User: The target is a TetR family transcriptional regulator from Patulibacter.

Target sequence: MLKNGSPQGRRPDQLPAGRHGLPREAVVRNQQQRILRAVIDVTSVAGYGEMSVEDIISTAGVSRRTFYDHYTNKEAAFLAAYDDAVGRLQDDVRAAFDSADDVIARTTASLTVLIDRLASDPAMAEMCVVEVLAAGSEAVARRDDTMRRLATLIDDGVALLSGPANSLTAETIVGGIHEVIYARVLRGELDQLRDAIPDLVYAIFLPYAGPDGAAAARSSAVDAQVAQAAAR

Starting minibinder: MTDRERKTRALKLFIRLWDLQFALREAERRGAPPAEIERLRAQIAEVKRQLREIAASAGSGTPASRKFKELFRRLARFYFNQ

Computed backbone of the complex, before any changes:
């Protein structure tokens, strides 16, 4: 049996390269991923302000030296964890968006993946949606960039087909969806948003397609959820 | 065990679980011998057992025990589905 950290005198499978026969590159990548995961978990449990480097290294099973080999301080580690988690989430949302041909299906698939990923990892959701706002001006700037990229995705997918739209429409929609998600993360109720996806689709399409178009989009989202549940 | 100690131990065990799961995926990818695969699976099962034992040890219904169980459930949602 192995531990991630090495009490001295343990097996040849400790912190130096060679643990379980893994190459050194894989060991370093694993250490980085353990540190970033520890940031997520500690931030979720204690909040950003109470998080310390000692908490992170103890949780990750790495030395203080190993931590500082990767990150200057807790702020840098938090930003790295945020960027890694959000980057993976954005890749998944983009893939879902690209998986369908029509704008309603793209929107429904994107929202479904977003909500599923956040609900499946509540600690990550808390870090990305809530704790980022407490982590200083650079973290807030990263969060603002994330929101802007999501607004651009909506503009690219909807405005090309819906006629003239202004930049505030997509920004307003992204802000509204964020607030709905934020409230549910705070309450631990994010999995309940899955039932609300058709209502979110309605809200997204209303300014672009009017009430009749939004109602049609909502109906299509309901049908997609029914089909997905039947395929289980 | 105090609630602080319970929390610290659980956090360490969750990361260890994740590390073992990574090691298992790597061993499977390179076609490791069945005995190595079985050993890794046994280690994963033992860590999961220890985690469940920690959660059960908190179970008296005090406000602190309820908060710990909520945090545990939040973390376990990710780690047990890897």
């Amino acid at each position: 049996m192995l531990k991630n950290g090495s009490p001295q005198g343990r097996r040849p499978d400790q912190l130096p390269a060679g643990r379980h026969g893994l190459p050194r590159e894989a060991v370093v990548r694993n250490q980085q991923q353990r540190i970033l995961r520890a940031v997520i978990d500690v931030t979720s449990v204690a909040g950003y302000g109470e998080m310390s480097v000692e908490d992170i290294i103890s949780t990750a099973g790495v030395s203080r030296r190993t931590f500082y080999d990767h990150y200057t301080n807790k702020e840098a580690a938090f930003l790295a964890a945020y960027d890694d988690a959000v980057g993976r989430l954005q890749d998944d949302v983009r893939a879902a968006f690209d998986s369908a041909d029509d704008v309603i299906a793209r929107t429904t698939a994107s929202l479904t993946v977003l909500i599923d990923r956040l609900a499946s990892d509540p600690a990550m959701a808390e870090m990305c949606v809530v704790e980022v706002l407490a982590a200083g001006s650079e973290a807030v700037a990263r969060r603002d960039d994330t929101m802007r990229r999501l607004a651009t995705l909506i503009d690219d997918g909807v405005a090309l087909l819906s006629g003239p739209a202004n930049s505030l429409t997509a920004e307003t929609i992204v802000g509204g969806i964020h607030e709905v998600i934020y409230a549910r993360v705070l309450r631990g109720e994010l999995d309940q948003l899955r039932d609300a996806i058709p209502d979110l689709v309605y809200a997204i399409f209303l300014p672009y397609a009017g009430p009749d178009g939004a109602a049609a989009a909502r109906s299509s989202a309901v049908d997609a959820q029914v089909a997905q549940a039947a395929a289980r | 065990m105090t609630d602080r100690e319970r929390k610290t131990r659980a956090l360490k065990l969750f990361i260890r679980l994740w590390d073992l799961q990574f090691a298992l995926r790597e061993a499977e990818r390179r076609g490791a011998p069945p005995a190595e695969i079985e050993r890794l699976r046994a280690q994963i099962a033992e860590v999961k057992r220890q985690l469940r034992e920690i959660a059960a040890s908190a179970g008296s219904g005090t406000p602190a025990s309820r908060k710990f169980k909520e945090l545990f459930r939040r973390l376990a949602r990710f780690y047990f589905n890897q």

Reply: Structures and outcomes alike are computed, with each effect judged from a modelled interface and nothing measured in a lab.

User: What does R74K do in the binder?

Reply: It is predicted to improve binding. On helix 3, R74 hydrogen-bonds to the target's S44, rests against P122 and A123, and forms a salt bridge with E126. Lysine gives up the bond to the S44 backbone but keeps the rest and also packs against E126. The slimmer cation may fit better here. This candidate becomes the reference.

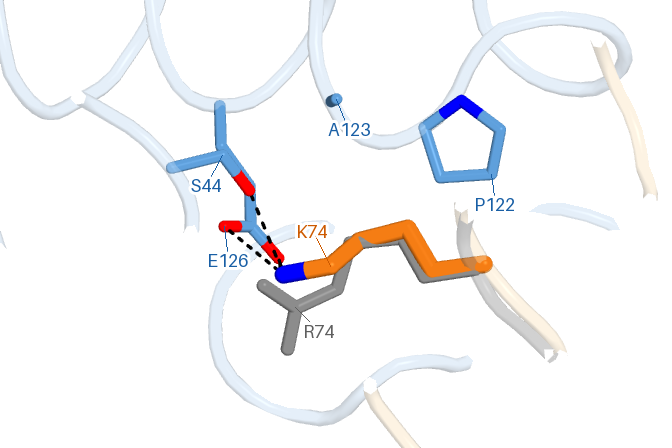
R74K, with the old side chain in gray, the new one in orange, and target residues S44, P122, A123 and E126 in blue. Only one of the repeated predictions is pictured each time, with dashes for its possible hydrogen bonds; the description keeps to bonds found in a majority of the models.

User: What about F22Y with K74V?

Reply: The pair is predicted to diminish binding sharply, and the model cannot place the binder reliably. F22, on helix 1, only grazes the target's N30. Valine cannot reproduce K74's bonds to the target's S44 and E126, making it the likelier cause, though neither replacement is isolated.

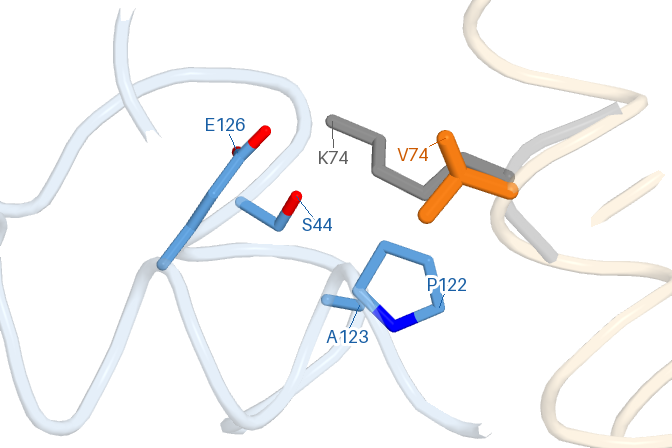
K74V laid onto the reference pose, beside target residues S44, P122, A123 and E126.

User: And L11M with K74E?

Reply: These are predicted to impair binding severely, again leaving no trustworthy pose. L11, on helix 1, lightly touches the target's D41, V45 and T59. Glutamate at 74 would face the target's E126 with a like charge, a plausible source of repulsion, but methionine may contribute too.

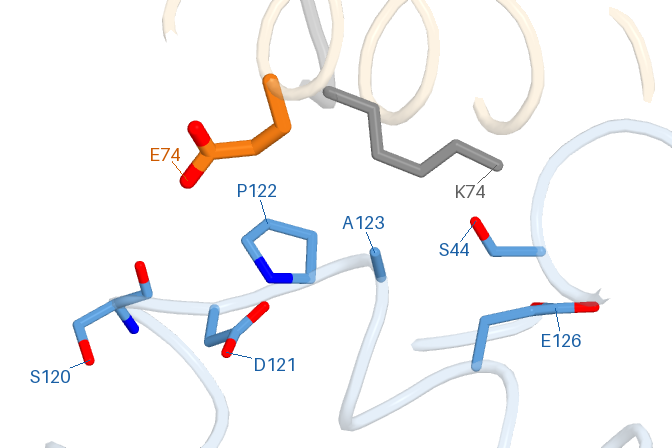
K74E near target residues S44, P122, A123 and E126.

User: How do K7Q and A23F fare together?

Reply: They are predicted to boost binding. Both sit on helix 1. Q7 lies against the target's V45 just as K7 does, while F23 reaches the target's loop residues R19 and L22, where alanine has no lasting contact. The pose shifts, adding a hydrogen bond from binder K12 to target S58 and a salt bridge from binder D19 to target R19. The ring's added surface may explain the gain, though credit cannot be divided. Both replacements enter the reference.

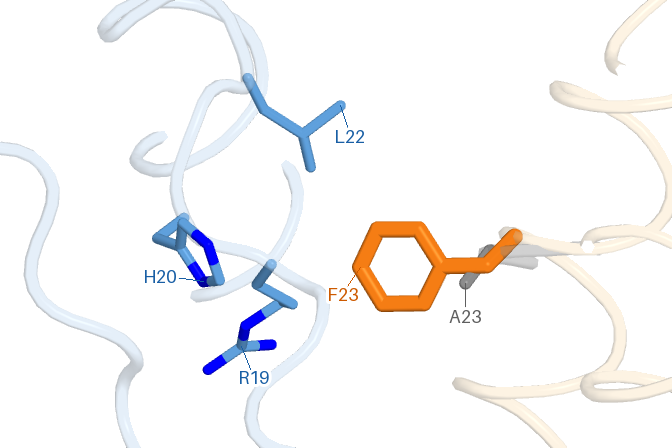
A23F beside target residues R19, H20 and L22.

User: What happens with D19S?

Reply: Predicted binding is essentially unchanged. D19, on helix 1, pairs with the target's R19 and hydrogen-bonds to N30. Serine instead bonds to the target's E179 in a different pose, so this says little about whether it suits the original site. The reference keeps D19.

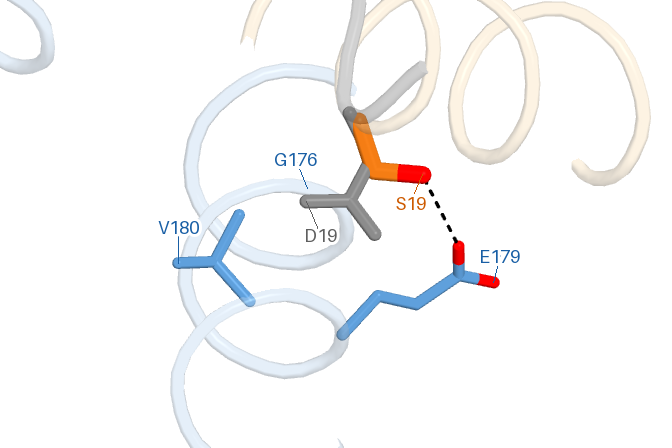
D19S, with the old binder laid onto the new pose, near target residues G176, E179 and V180.

User: What is the effect of K12L?

Reply: It is predicted to impair binding greatly, and no dependable pose emerges. K12, on helix 1, touches and hydrogen-bonds to the target's S58. Leucine offers neither charge nor a hydrogen-bonding group, which suggests this spot prefers a polar side chain.

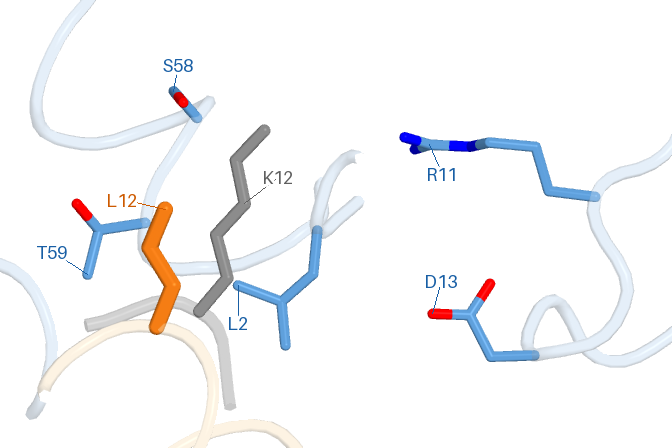
K12L near target residues R11, D13, S58 and T59.

User: And K12R?

Reply: Binding is predicted to stay about level. Arginine bonds to the backbone of the target's S58 and lies against T59 and G61. Binder L11 settles onto target T59, while F23 leaves target R19. Either long cation seems acceptable, and K12 stays.

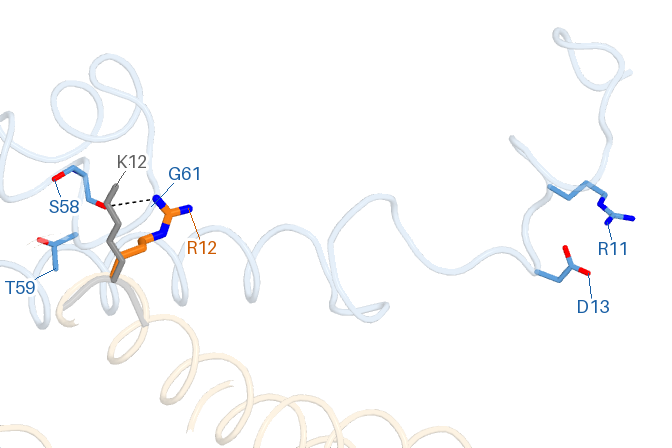
K12R with target residues S58, T59 and G61.

User: What about K12Q plus F78K?

Reply: Together they are predicted to diminish binding heavily. Q12 still hydrogen-bonds to the target's S58. On helix 3, F78 packs against the target's R37 and D121; lysine there gains a salt bridge with D121 but brings positive charge close to R37. The pose shifts, and the binder loses its contacts with target R19 and Y79's packing on target D41. Repulsion may be responsible, although Q12 cannot be cleared.

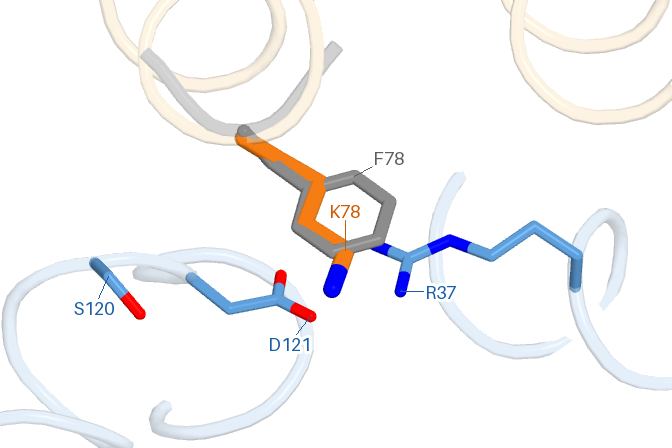
F78K among target residues R37, S120 and D121.

User: How does Q43M with Y79M turn out?

Reply: This candidate is predicted to impair binding. Q43, on helix 2, brushes the target's P16, while Y79, on helix 3, packs against and hydrogen-bonds to the target's R37 and D41. Neither methionine holds a contact. In the shifted pose, helix 1 gains contacts but releases the target's V45 and S58. Losing the polar ring probably matters more than losing Q43.

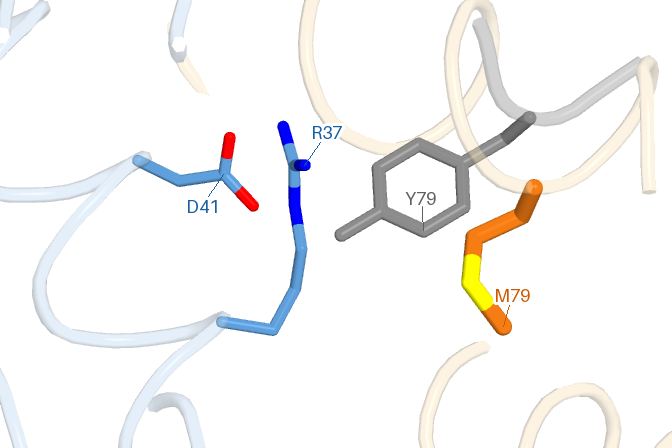
Y79M beside target residues R37 and D41.

User: And L13G with F78R?

Reply: They are predicted to diminish binding drastically, leaving the pose uncertain. L13 has no stable target contact, but glycine could weaken helix 1. Arginine at 78 would again put a cation beside the target's R37. Either could be the cause.

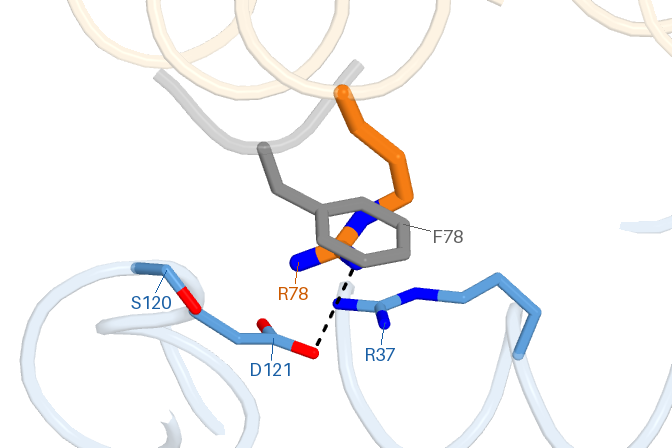
F78R near target residues R37, S120 and D121.

User: What do R77F and Y79E do?

Reply: The combination is predicted to impair binding substantially. R77, on helix 3, lies against the target's S120 and P122 and forms a salt bridge with D191; phenylalanine keeps only P122. E79 holds neither of the target's R37 and D41, perhaps repelled by the latter. The pose moves, and binder K12 and K74 lose hydrogen bonds. Both replacements remove contacts, so neither can be singled out.

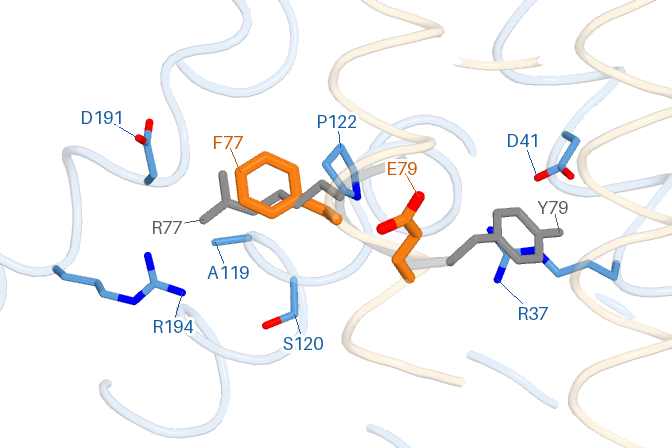
R77F and Y79E with target residues R37, D41, S120, P122 and D191.

User: What about L75Q?

Reply: It is predicted to diminish binding. L75, on helix 3, packs against the target's D41, whereas glutamine only skims D41 and V45. Despite some gains on helix 1, the binder loses its contacts with target R19 and K74's bond to target S44. Nonpolar bulk appears to seat this helix better, even beside an acid.

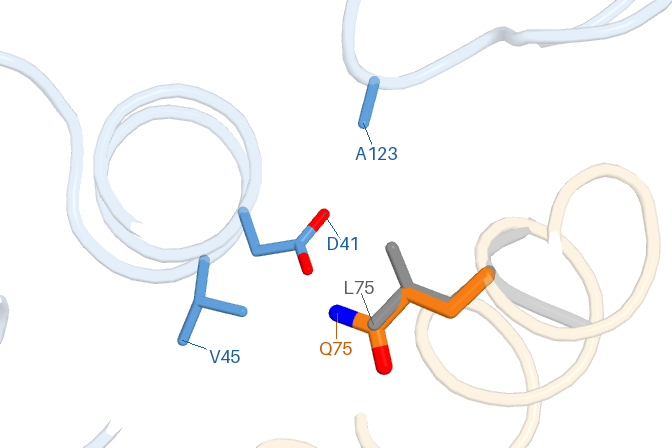
L75Q near target residues D41, V45 and A123.

User: And R77N?

Reply: Asparagine is predicted to impair binding. Arginine's contacts with the target's S120, P122 and D191 disappear, as does the salt bridge from binder D19 to target R19. The new side chain is probably too short to reach.

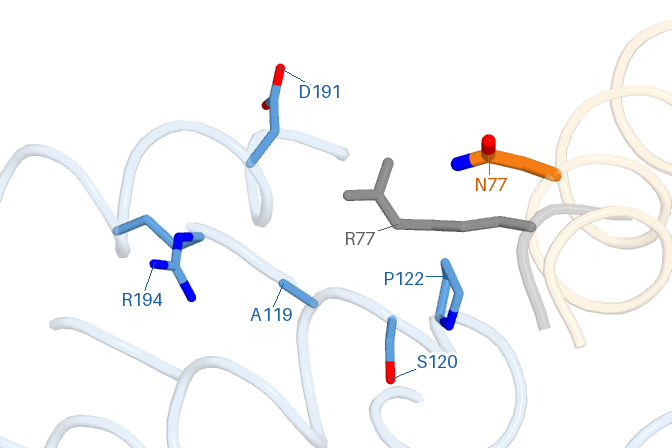
R77N near target residues S120, P122 and D191.

User: How about L11Y with L13Y?

Reply: The two are predicted to diminish binding. L11 lightly touches the target's D41, V42, V45 and T59, whereas Y11 packs on T59 alone. Position 13 stays out of contact. The pose shifts, gaining contacts at the target's L22, N30 and R34 but losing V45 and S58. The larger ring at 11 may displace helix 1, though an effect of Y13 remains possible.

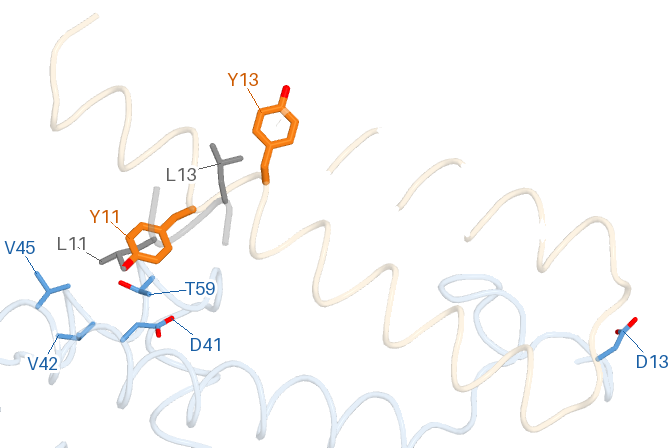
L11Y and L13Y with target residues D41, V42, V45 and T59.

User: What comes of F22W with Y79H?

Reply: This pair is predicted to boost binding strongly. Where F22 just grazes the target's N30, tryptophan packs against it and hydrogen-bonds to Q33. H79 gives up tyrosine's bond to the target's R37 but still lies against it and bonds to D41. Binder L11, I15 and D19 gain contacts with target D41, A38 and R34, respectively, while K12 loses its hydrogen bond. Rings that both pack and bond seem to suit these polar patches, though their separate shares are unknown. This becomes the reference.

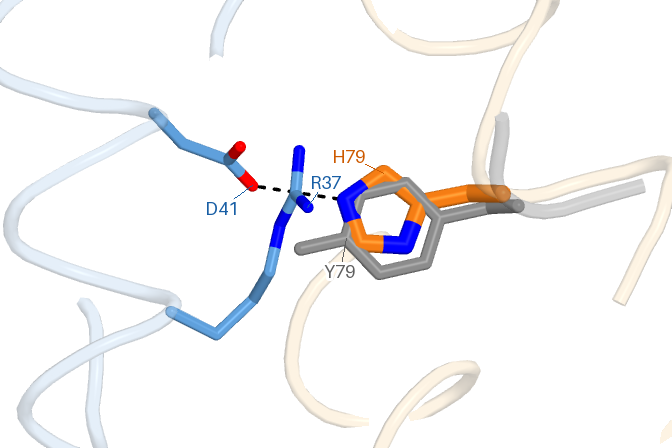
Y79H beside target residues R37 and D41.

User: And R77Q?

Reply: It makes no appreciable difference to predicted binding. Glutamine loses the target's S120 and D191 but keeps P122 and bonds to the backbone of A119, while binder L11 gains target V45. Being longer than asparagine may let it compensate, although the two are judged against different references. R77 stays.

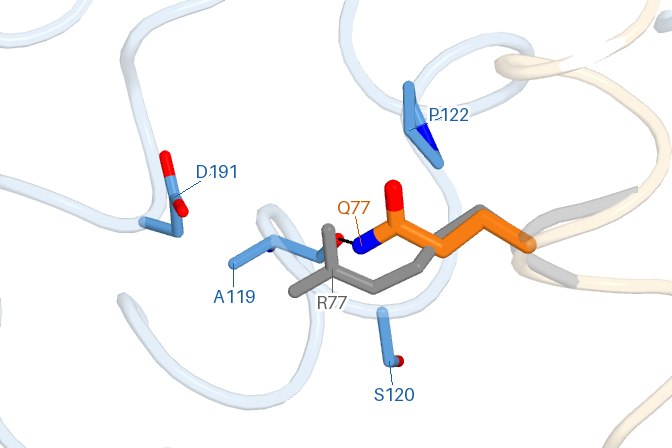
R77Q with target residues A119, S120, P122 and D191.

User: Which design comes out best?

Reply: The one carrying K7Q, F22W, A23F, R74K and Y79H. It is predicted to improve binding greatly over the start, with a confidently modelled interface.

Its sequence is: MTDRERQTRALKLFIRLWDLQWFLREAERRGAPPAEIERLRAQIAEVKRQLREIAASAGSGTPASRKFKELFRKLARFHFNQ

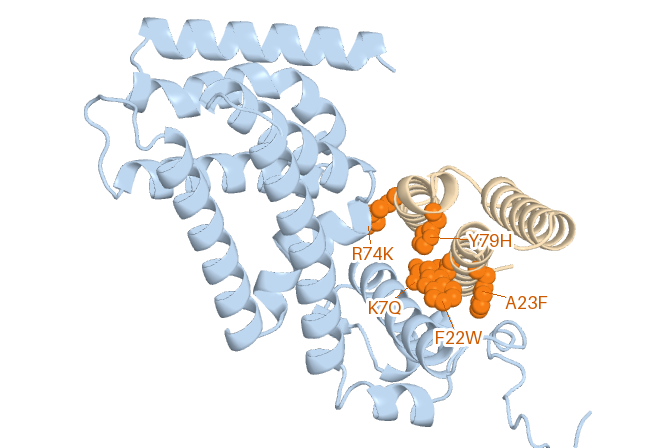
The final complex, with the target pale blue, the binder pale orange, and side chains that differ from the start as orange spheres.

User: What does this target want from a binder?

Reply: The predictions favor two helices that combine nonpolar packing with well-placed polar groups. On binder helix 1, I15 and W18 cover the target's R34 and R37, while Q7 joins helix 3's L71 on target V45; I15, W18 and L71 are never varied. Position 12 favors lysine or arginine near target S58. Large rings at 22 and 23 appear useful, reaching the target's N30, Q33, R19 and L22.

On binder helix 3, the predictions favor lysine at 74 facing target E126, leucine at 75 against D41, and a long polar side chain at 77 beside P122. They also favor phenylalanine at 78 on target R37 and a hydrogen-bonding ring at 79 between R37 and D41.

Avoid leucine at 12, glutamine at 75 and asparagine at 77. Evidence from paired replacements, which is less certain, also argues against tyrosine at 11, valine or glutamate at 74, cations at 78, and methionine or glutamate at 79.